# Designing an antibody Fv against the toxin RelE

The target was the addiction module toxin RelE from Collinsella sp. AM13-34.

Target sequence: MSVARFKVEFYDKTAEKEYLSLDGSVRAMVDKGIARLALRADEIGKPLSGLLAGCRELKFRTDGIRVIYRIRDGYFTCWFVG

Starting Fv, with each chain numbered sequentially: VH: EVQLVESGGGLVQPGGSLRLSCAASGFTFSNYRIHWVRQAPGKGLEWVGWIQLYDRETDYADSVKGRFTISADTSKNTAYLQMNSLRAEDTAVYYCARLASDSTYWGQGTLVTVSS VL: DIQMTQSPSSLSASVGDRVTITCRASQDIDDALAWYQQKPGKAPKLLIYSDDDLASGVPSRFSGSGSGTDFTLTISSLQPEDFATYYCQQYYDLPFTFGQGTKVEIK

The two are predicted to dock like this:
Amino acid sequence: MSVARFKVEFYDKTAEKEYLSLDGSVRAMVDKGIARLALRADEIGKPLSGLLAGCRELKFRTDGIRVIYRIRDGYFTCWFVG
Amino acid sequence: EVQLVESGGGLVQPGGSLRLSCAASGFTFSNYRIHWVRQAPGKGLEWVGWIQLYDRETDYADSVKGRFTISADTSKNTAYLQMNSLRAEDTAVYYCARLASDSTYWGQGTLVTVSS
Amino acid sequence: DIQMTQSPSSLSASVGDRVTITCRASQDIDDALAWYQQKPGKAPKLLIYSDDDLASGVPSRFSGSGSGTDFTLTISSLQPEDFATYYCQQYYDLPFTFGQGTKVEIK
């Protein structure tokens, strides 16, 4: 079993509230994605440019849901777009 | 710039052992993961295993668990694949690779032939 | 383990043709799907990642689509340098697994 390399933080309280408002099946999918980021945030996702330069995004099968995140100092900070 | 170079392939008898090397340059070795991927002649690609260099954690495909060991020497920027109890079906070109979603770097491959 | 089933195993096409290759995952892998091109004696080259994102330096005639379990690589107008074998790969979970390959040959 690989040890988690990164710890998750929400960008702000709004991001946390958005996460908590997800319905059960979508939230389970996002939880799996967050678990993948905890292991491999630096190797998965798509690097972003422009105003979001330095961030990456993780897309989910559910349309319109994306996790935008930035890696710093053994953490990743995330929020949702959708 | 980023370079990975495999070495150590050759002919070996079934039941034998062989150690492959993956020399890395052009990046901070200890921050990444090195994957091993093999390809039997005329066949497709098979993931063999990986090492996470920052904590030395490894994982392996079921087909090689218990027989192959991945290790690294960070002072030499080199990963290793120790192959024991070799079988004919282990005959393949072995690649080492740095695999991120948006960018991949592969070595040229080294051929391992397991034959009597 | 996640199985990747690629179709067809081979195809013949002419320069200028539109070529479509499909890949099916045995479970939902979101968009964690890459496409590789491989020529004889060479290491695989990344074409597409995250299902539909073009890797750096790859011509725009290559595109990917799909999500979840069903994925497609399309070459809009086949060029002479595109005759090669193509592999899909999931990187959703370990072990990483590849499709069996699709050989694209000149007609």
């Amino acid at each position: 079993m690989s040890v988690a390399r990164f710890k998750v933080e929400f960008y702000d309280k709004t991001a946390e509230k958005e996460y908590l408002s997800l319905d059960g099946s979508v939230r389970a999918m996002v939880d799996k994605g967050i678990a993948r980021l905890a292991l491999r945030a630096d190797e998965i996702g798509k690097p972003l440019s422009g105003l979001l330069a330095g961030c990456r995004e993780l897309k989910f099968r559910t349309d319109g849901i994306r996790v935008i995140y930035r890696i710093r100092d053994g953490y990743f900070t995330c929020w949702f777009v959708g | 710039e980023v370079q990975l170079v495999e070495s150590g392939g050759g002919l070996v008898q079934p039941g034998g052992s062989l150690r492959l090397s993956c020399a890395a340059s052009g990046f901070t070795f200890s921050n990444y993961r090195i994957h091993w991927v093999r390809q039997a002649p005329g066949k497709g690609l098979e993931w063999v295993g990986w090492i996470q260099l920052y904590d030395r954690e490894t994982d392996y495909a079921d087909s090689v668990k218990g027989r192959f060991t991945i290790s690294a020497d960070t002072s030499k920027n080199t990963a290793y694949l120790q192959m024991n109890s070799l079988r004919a079906e282990d005959t393949a070109v072995y690649y080492c690779a740095r695999l991120a979603s948006d960018s991949t770097y592969w070595g040229q491959g080294t051929l391992v032939t397991v034959s009597s | 383990d996640i199985q990747m089933t690629q179709s067809p195993s081979s195809l013949s096409a002419s320069v200028g043709d539109r070529v479509t290759i499909t890949c099916r995952a045995s479970q939902d892998i979101d968009d964690a799907l890459a496409w590789y091109q491989q020529k004889p004696g060479k290491a695989p080259k990344l074409l597409i990642y995250s299902d539909d994102d073009l890797a750096s330096g790859v011509p725009s005639r290559f595109s990917g689509s799909g999500s979840g379990t069903d994925f497609t690589l399309t070459i809009s107008s086949l060029q002479p340098e595109d005759f090669a074998t193509y592999y899909c790969q999931q990187y959703y979970d370990l072990p990483f697994t590849f499709g069996q390959g699709t050989k694209v040959e000149i007609k």

All structures and binding outcomes described here were predicted by computation, and none was measured experimentally.

1. The first variant carried heavy p.Asp102Met + light p.Asp52Tyr. In the starting template, heavy Asp102 lay against target Pro47 and formed a salt bridge with target Arg56, while light Asp52 paired with target Lys59. The result was a large predicted loss. No reliable binding geometry emerged, so the cause was uncertain, although removing two acidic partners of basic residues was a plausible one.

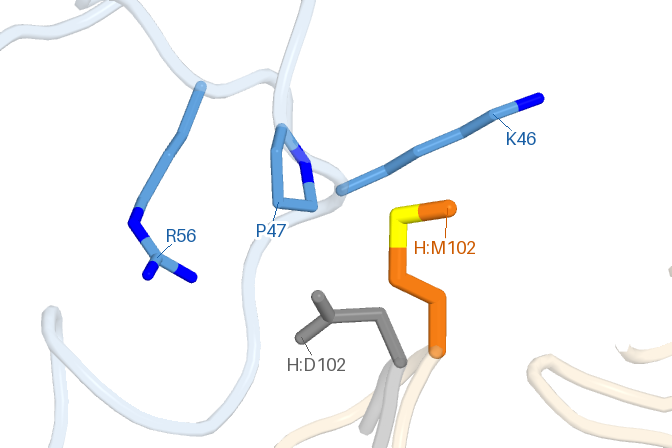
Heavy p.Asp102Met is shown with the old side chain in gray, the new one in orange, and target Lys46, Pro47 and Arg56 in blue. Dashes in these pictures mark polar contacts in a single prediction; a bond that most other predictions lack is treated as absent in the text.

2. Light p.Tyr92Val replaced a CDR-L3 tyrosine that rested against target Arg36 and hydrogen-bonded through its backbone to target Arg36 and Arg40. The variant was predicted to bind better and became the template. Valine kept the packing and the Arg40 bond. Elsewhere, some contacts lapsed, but the light Asp28 backbone bonded to target Arg36, and heavy His35 to target Glu43. The smaller side chain may have let target Arg36 settle against CDR-L1.

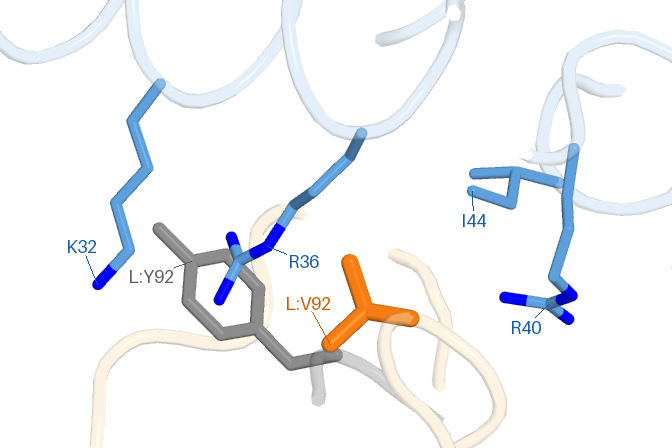
Light p.Tyr92Val is shown with target Lys32, Arg36, Arg40 and Ile44.

3. Heavy p.Tyr54Ala + light p.Ser50Pro altered residues that lay against target Arg5 and Lys46, respectively. The pair was predicted to be harmful. Alanine only grazed target Arg5, and proline made no lasting contact. Lost packing or a strained CDR-L2 backbone could each have been responsible.

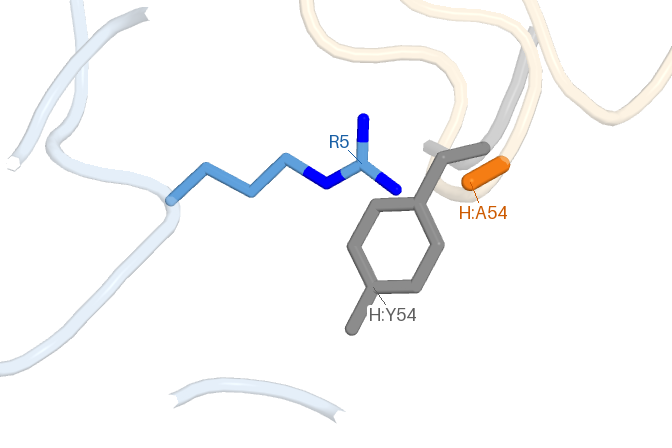
Heavy p.Tyr54Ala is shown with target Arg5.

4. Light p.Phe96Val removed a CDR-L3 ring that leaned on target Arg40. The mutation was predicted to be tolerated, with little change, and was not kept. Valine scarcely reached that arginine, but light Asp51 and Asp52 gained salt bridges to target Arg61, perhaps compensating.

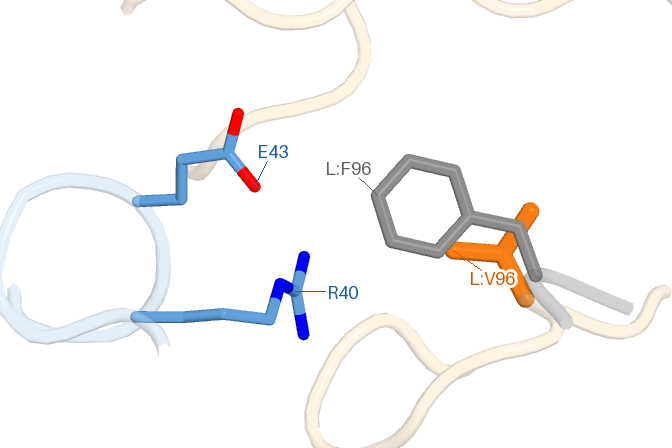
Light p.Phe96Val is shown with target Arg40 and Glu43.

5. Heavy p.Ser101Ala + light p.Val92Tyr changed both CDR3 loops. The serine hydrogen-bonded to target Arg56 and the backbones of target Glu43 and Gly45, while the valine contacted target Arg36 and Arg40. This variant was predicted to bind more weakly. Of the serine's bonds, alanine kept only the one to target Glu43, and light Asp28 and Asp30 released target Arg36. Reversing variant 2 could have explained the loss, leaving the alanine's own effect unknown.

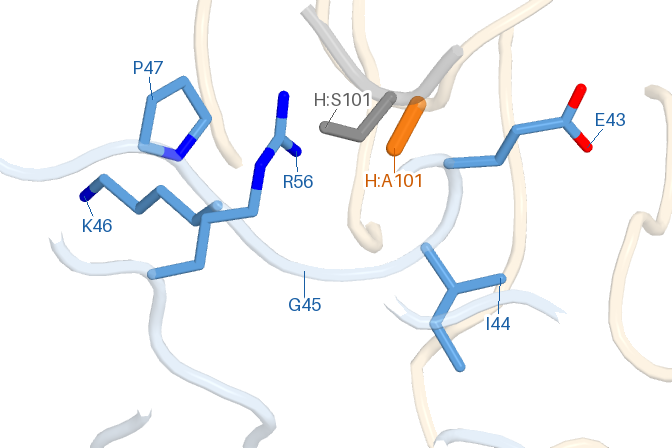
Heavy p.Ser101Ala is shown with target Glu43, Ile44, Gly45 and Arg56.

6. Heavy p.Glu57Gln + heavy p.Asp102Glu replaced residues that, in this template, touched target Ser2 and Pro47, respectively. A predicted gain followed, and both mutations entered the template. Both contacts survived, while heavy Gln57 added a hydrogen bond to the target Val3 backbone and heavy Glu102 formed a salt bridge with target Arg56. The amide's ability to donate a hydrogen bond, the longer acid's reach, or both may have helped.

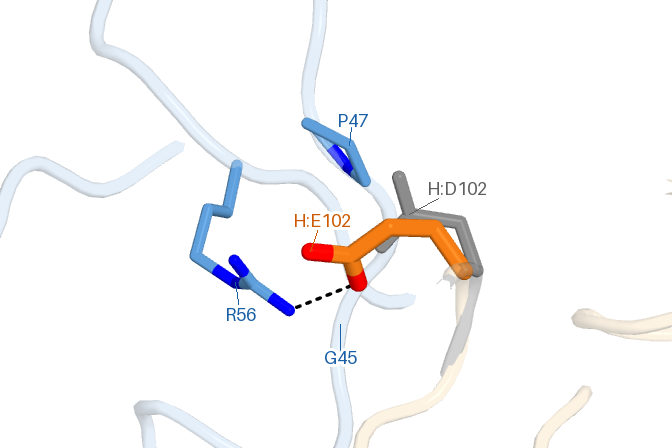
Heavy p.Asp102Glu is shown with target Gly45, Pro47 and Arg56.

7. Heavy p.Arg33Gly removed a CDR-H1 side chain that sat near the like-charged target Arg5. It formed salt bridges with target Asp42 and Glu43, bonded to the target Leu39 backbone, and pressed against target Arg40 and Glu43. The mutation was predicted to be damaging. Glycine only brushed target Glu43. Neighboring residues gained some packing, but the lost polar network apparently outweighed both this and any relief from repulsion.

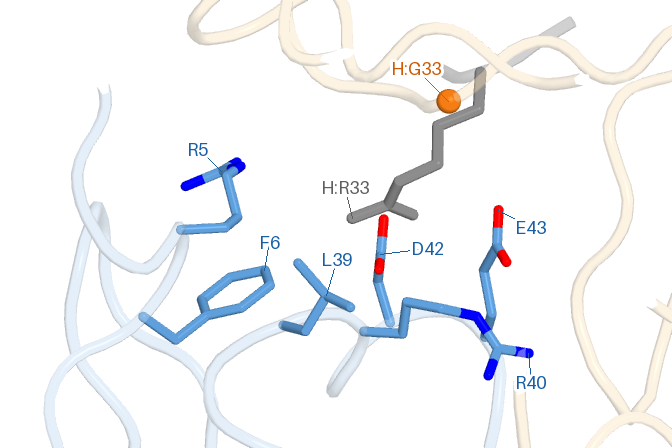
Heavy p.Arg33Gly is shown with target Arg5, Leu39, Asp42 and Glu43.

8. In heavy p.Asp59Gln + light p.Phe96Ser, the original aspartate hardly reached target Ser2, whereas the phenylalanine rested on target Arg40. The combination was predicted to be harmless but offered no clear gain, so the template stood. Glutamine remained peripheral, serine had no stable contact, and light Asp28 gained a salt bridge to target Arg61. As in variant 4, the ring appeared dispensable.

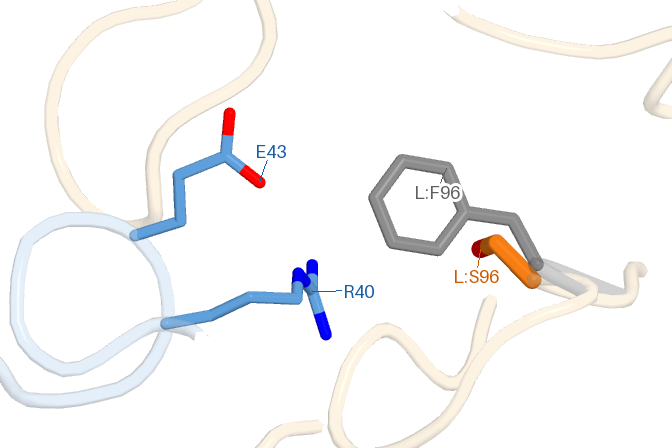
Light p.Phe96Ser is shown with target Arg40 and Glu43.

9. Heavy p.Arg33Gly + light p.Asp53Ser replaced the arginine paired with target Asp42 and Glu43 and an aspartate paired with target Lys46. The variant was predicted to bind worse. Glycine again made minimal contact, while serine held target Lys46 through a hydrogen bond instead of a salt bridge. Given variant 7, the missing arginine was probably sufficient explanation.

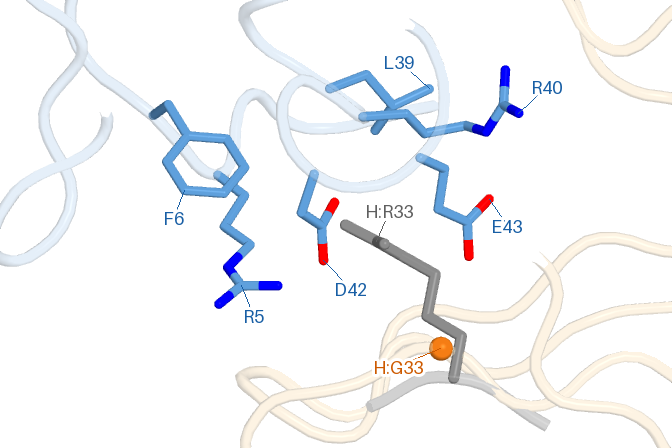
Heavy p.Arg33Gly is shown with target Leu39, Arg40, Asp42 and Glu43.

10. Heavy p.Gln52Val changed a CDR-H2 residue in glancing contact with target Arg5 and Leu39. The outcome was a predicted loss. Valine made no persistent contact, although heavy Tyr54 gained a hydrogen bond to target Arg5. The contacts did not clearly explain this result.

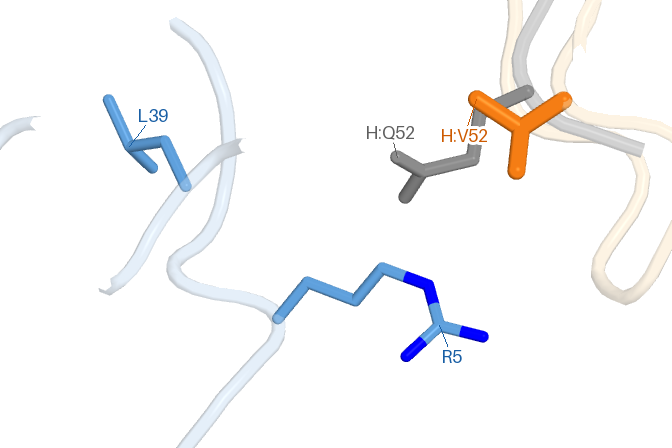
Heavy p.Gln52Val is shown with target Arg5 and Leu39.

11. Light p.Tyr91Asn replaced a CDR-L3 residue that lay against target Ile44 and bonded through its backbone to target Arg40. It was predicted to be harmful. Asparagine preserved the backbone bond but lost the packing, and light Asp28 and Asp30 disengaged from target Arg36. A small polar side chain was probably a poor substitute for a ring beside the hydrophobic isoleucine.

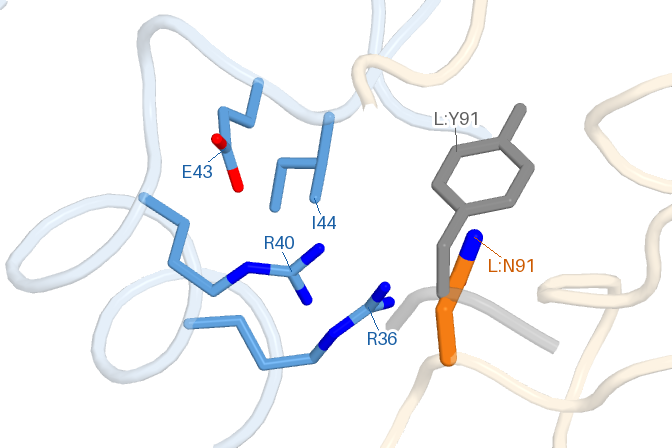
Light p.Tyr91Asn is shown with target Arg36, Arg40, Glu43 and Ile44.

12. Heavy p.Ala100Gln + heavy p.Ser101Ala altered adjacent CDR-H3 residues. The alanine only skimmed target Asp42 and Glu43, while the serine bonded to target Arg56 and the target backbone from Glu43 to Gly45. The variant was predicted to bind more tightly and became the template. Heavy Gln100 bonded to the target Asp42 backbone and packed against target Glu43, while heavy Ala101 kept only its backbone bond to that glutamate. Light Asp51 and Gly66 also engaged target Arg61. The new contacts may have outweighed the lost hydroxyl, although neither mutation was tested alone.

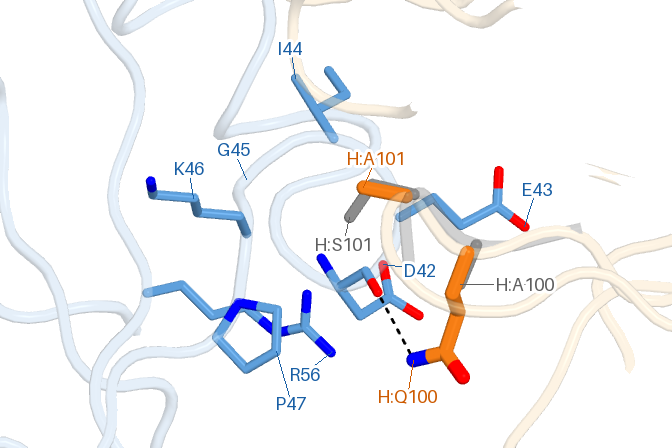
Heavy p.Ala100Gln + heavy p.Ser101Ala is shown with target Asp42, Glu43, Ile44, Gly45 and Arg56.

13. Heavy p.Gln52Tyr + light p.Ser50Gln enlarged a residue at the fringe of target Arg5 and Leu39 and another touching target Lys46. This variant was predicted to bind far worse. Tyrosine bonded to target Arg5, and the new glutamine touched target Lys46 and Lys59. However, heavy Gln57 and light Asp31 lost bonds to the backbones of target Val3 and Lys59, respectively. The added bulk may have displaced neighboring loops.

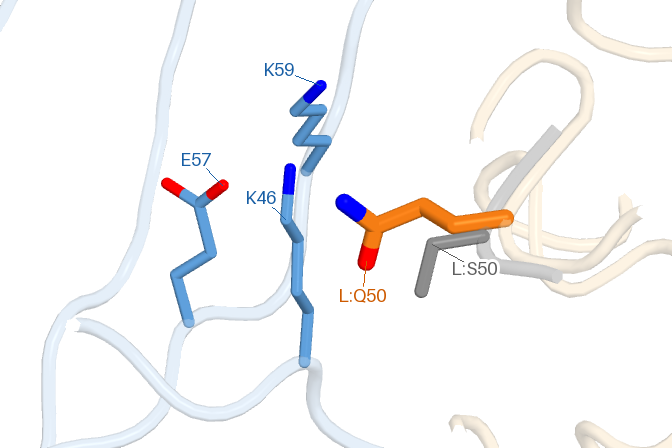
Light p.Ser50Gln is shown with target Lys46, Glu57 and Lys59.

14. Heavy p.Thr104Asn + light p.Val92Phe changed a CDR-H3 threonine without stable target contact and the valine beside target Arg36 and Arg40. Together they were predicted to be severely damaging. Asparagine remained unengaged. Phenylalanine contacted target Lys32, Arg36 and Arg40, but light Asp28 and Asp30 lost their bonds to target Arg36. As with tyrosine, a ring here seemed to disturb CDR-L1 contacts.

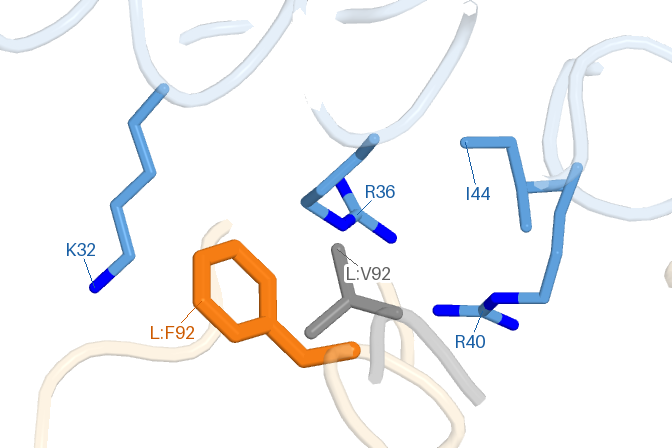
Light p.Val92Phe is shown with target Lys32, Arg36, Arg40 and Ile44.

15. Heavy p.Gln52Val + light p.Val92Phe replaced the glutamine bordering target Arg5 and Leu39 and the valine against target Arg36 and Arg40. A large predicted loss resulted. Heavy Val52 hardly touched target Arg5, and although light Phe92 bonded through its backbone to target Arg36 and Arg40, the same CDR-L1 bonds disappeared. Variants 10 and 14 suggested that both mutations contributed.

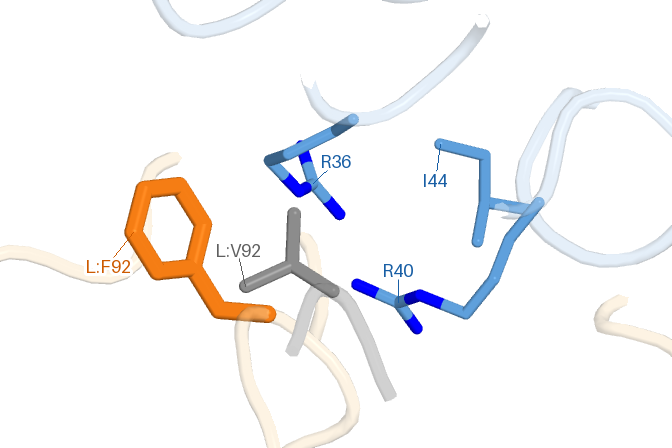
Light p.Val92Phe is shown with target Arg36, Arg40 and Ile44.

16. Heavy p.Asn31Ile + light p.Ile29Gln altered CDR1 residues in faint contact with target Asp42 and Arg36, respectively. The variant was predicted to bind more weakly. Neither replacement made substantial contact, and the light chain gained bonds to target Arg61 while losing others to target Arg36 and Lys59. Light residue 29 commonly anchors its loop from within, so a polar replacement may have reshaped CDR-L1.

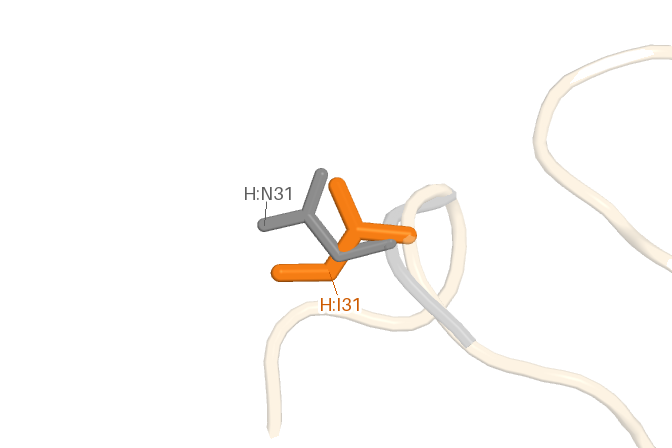
Heavy p.Asn31Ile is shown with no target residue near enough to be drawn.

Variant 12 was the best design overall and was predicted to bind far better than the starting Fv. It carried heavy p.Glu57Gln + heavy p.Ala100Gln + heavy p.Ser101Ala + heavy p.Asp102Glu + light p.Tyr92Val, and its interface was modelled with confidence.

Final sequence: VH: EVQLVESGGGLVQPGGSLRLSCAASGFTFSNYRIHWVRQAPGKGLEWVGWIQLYDRQTDYADSVKGRFTISADTSKNTAYLQMNSLRAEDTAVYYCARLQAESTYWGQGTLVTVSS VL: DIQMTQSPSSLSASVGDRVTITCRASQDIDDALAWYQQKPGKAPKLLIYSDDDLASGVPSRFSGSGSGTDFTLTISSLQPEDFATYYCQQYVDLPFTFGQGTKVEIK

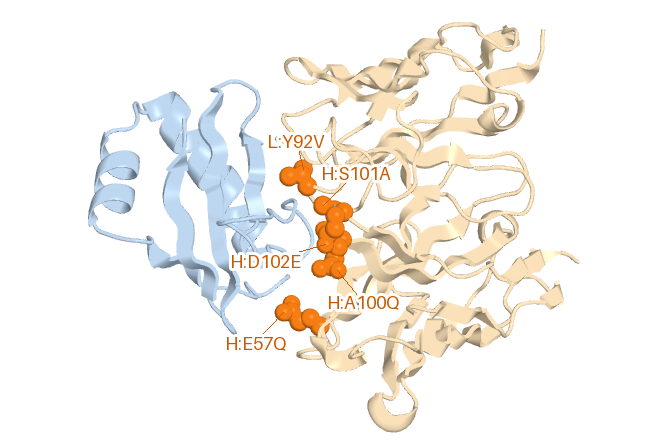
The final complex is shown with the target in pale blue, the binder in pale orange, and side chains that differ from the start as orange spheres.

Against this largely basic surface, the predictions favored a design rich in acidic partners. Heavy Glu102 met target Arg56, light Asp30 and Asp93 met target Arg36, and light Asp51, Asp52 and Asp53 met target Arg61, Lys59 and Lys46, respectively. The target's acidic patch, Asp42 and Glu43, called instead for arginine at heavy 33. Glutamines at heavy 57 and 100 reached the target backbone, although each was favored only as part of a pair. For packing, the predictions preferred a compact valine at light 92 beside target Arg36 and a tyrosine at light 91 against target Ile44, while light 96 tolerated smaller residues.

The predictions disfavored aromatic rings at light 92, glycine at heavy 33, asparagine at light 91 and replacement of heavy Gln52. On the evidence of paired mutations only, they also argued against removing the acids at heavy 102 and light 52, and suggested caution in altering heavy Asn31 and Tyr54 or light Ile29 and Ser50.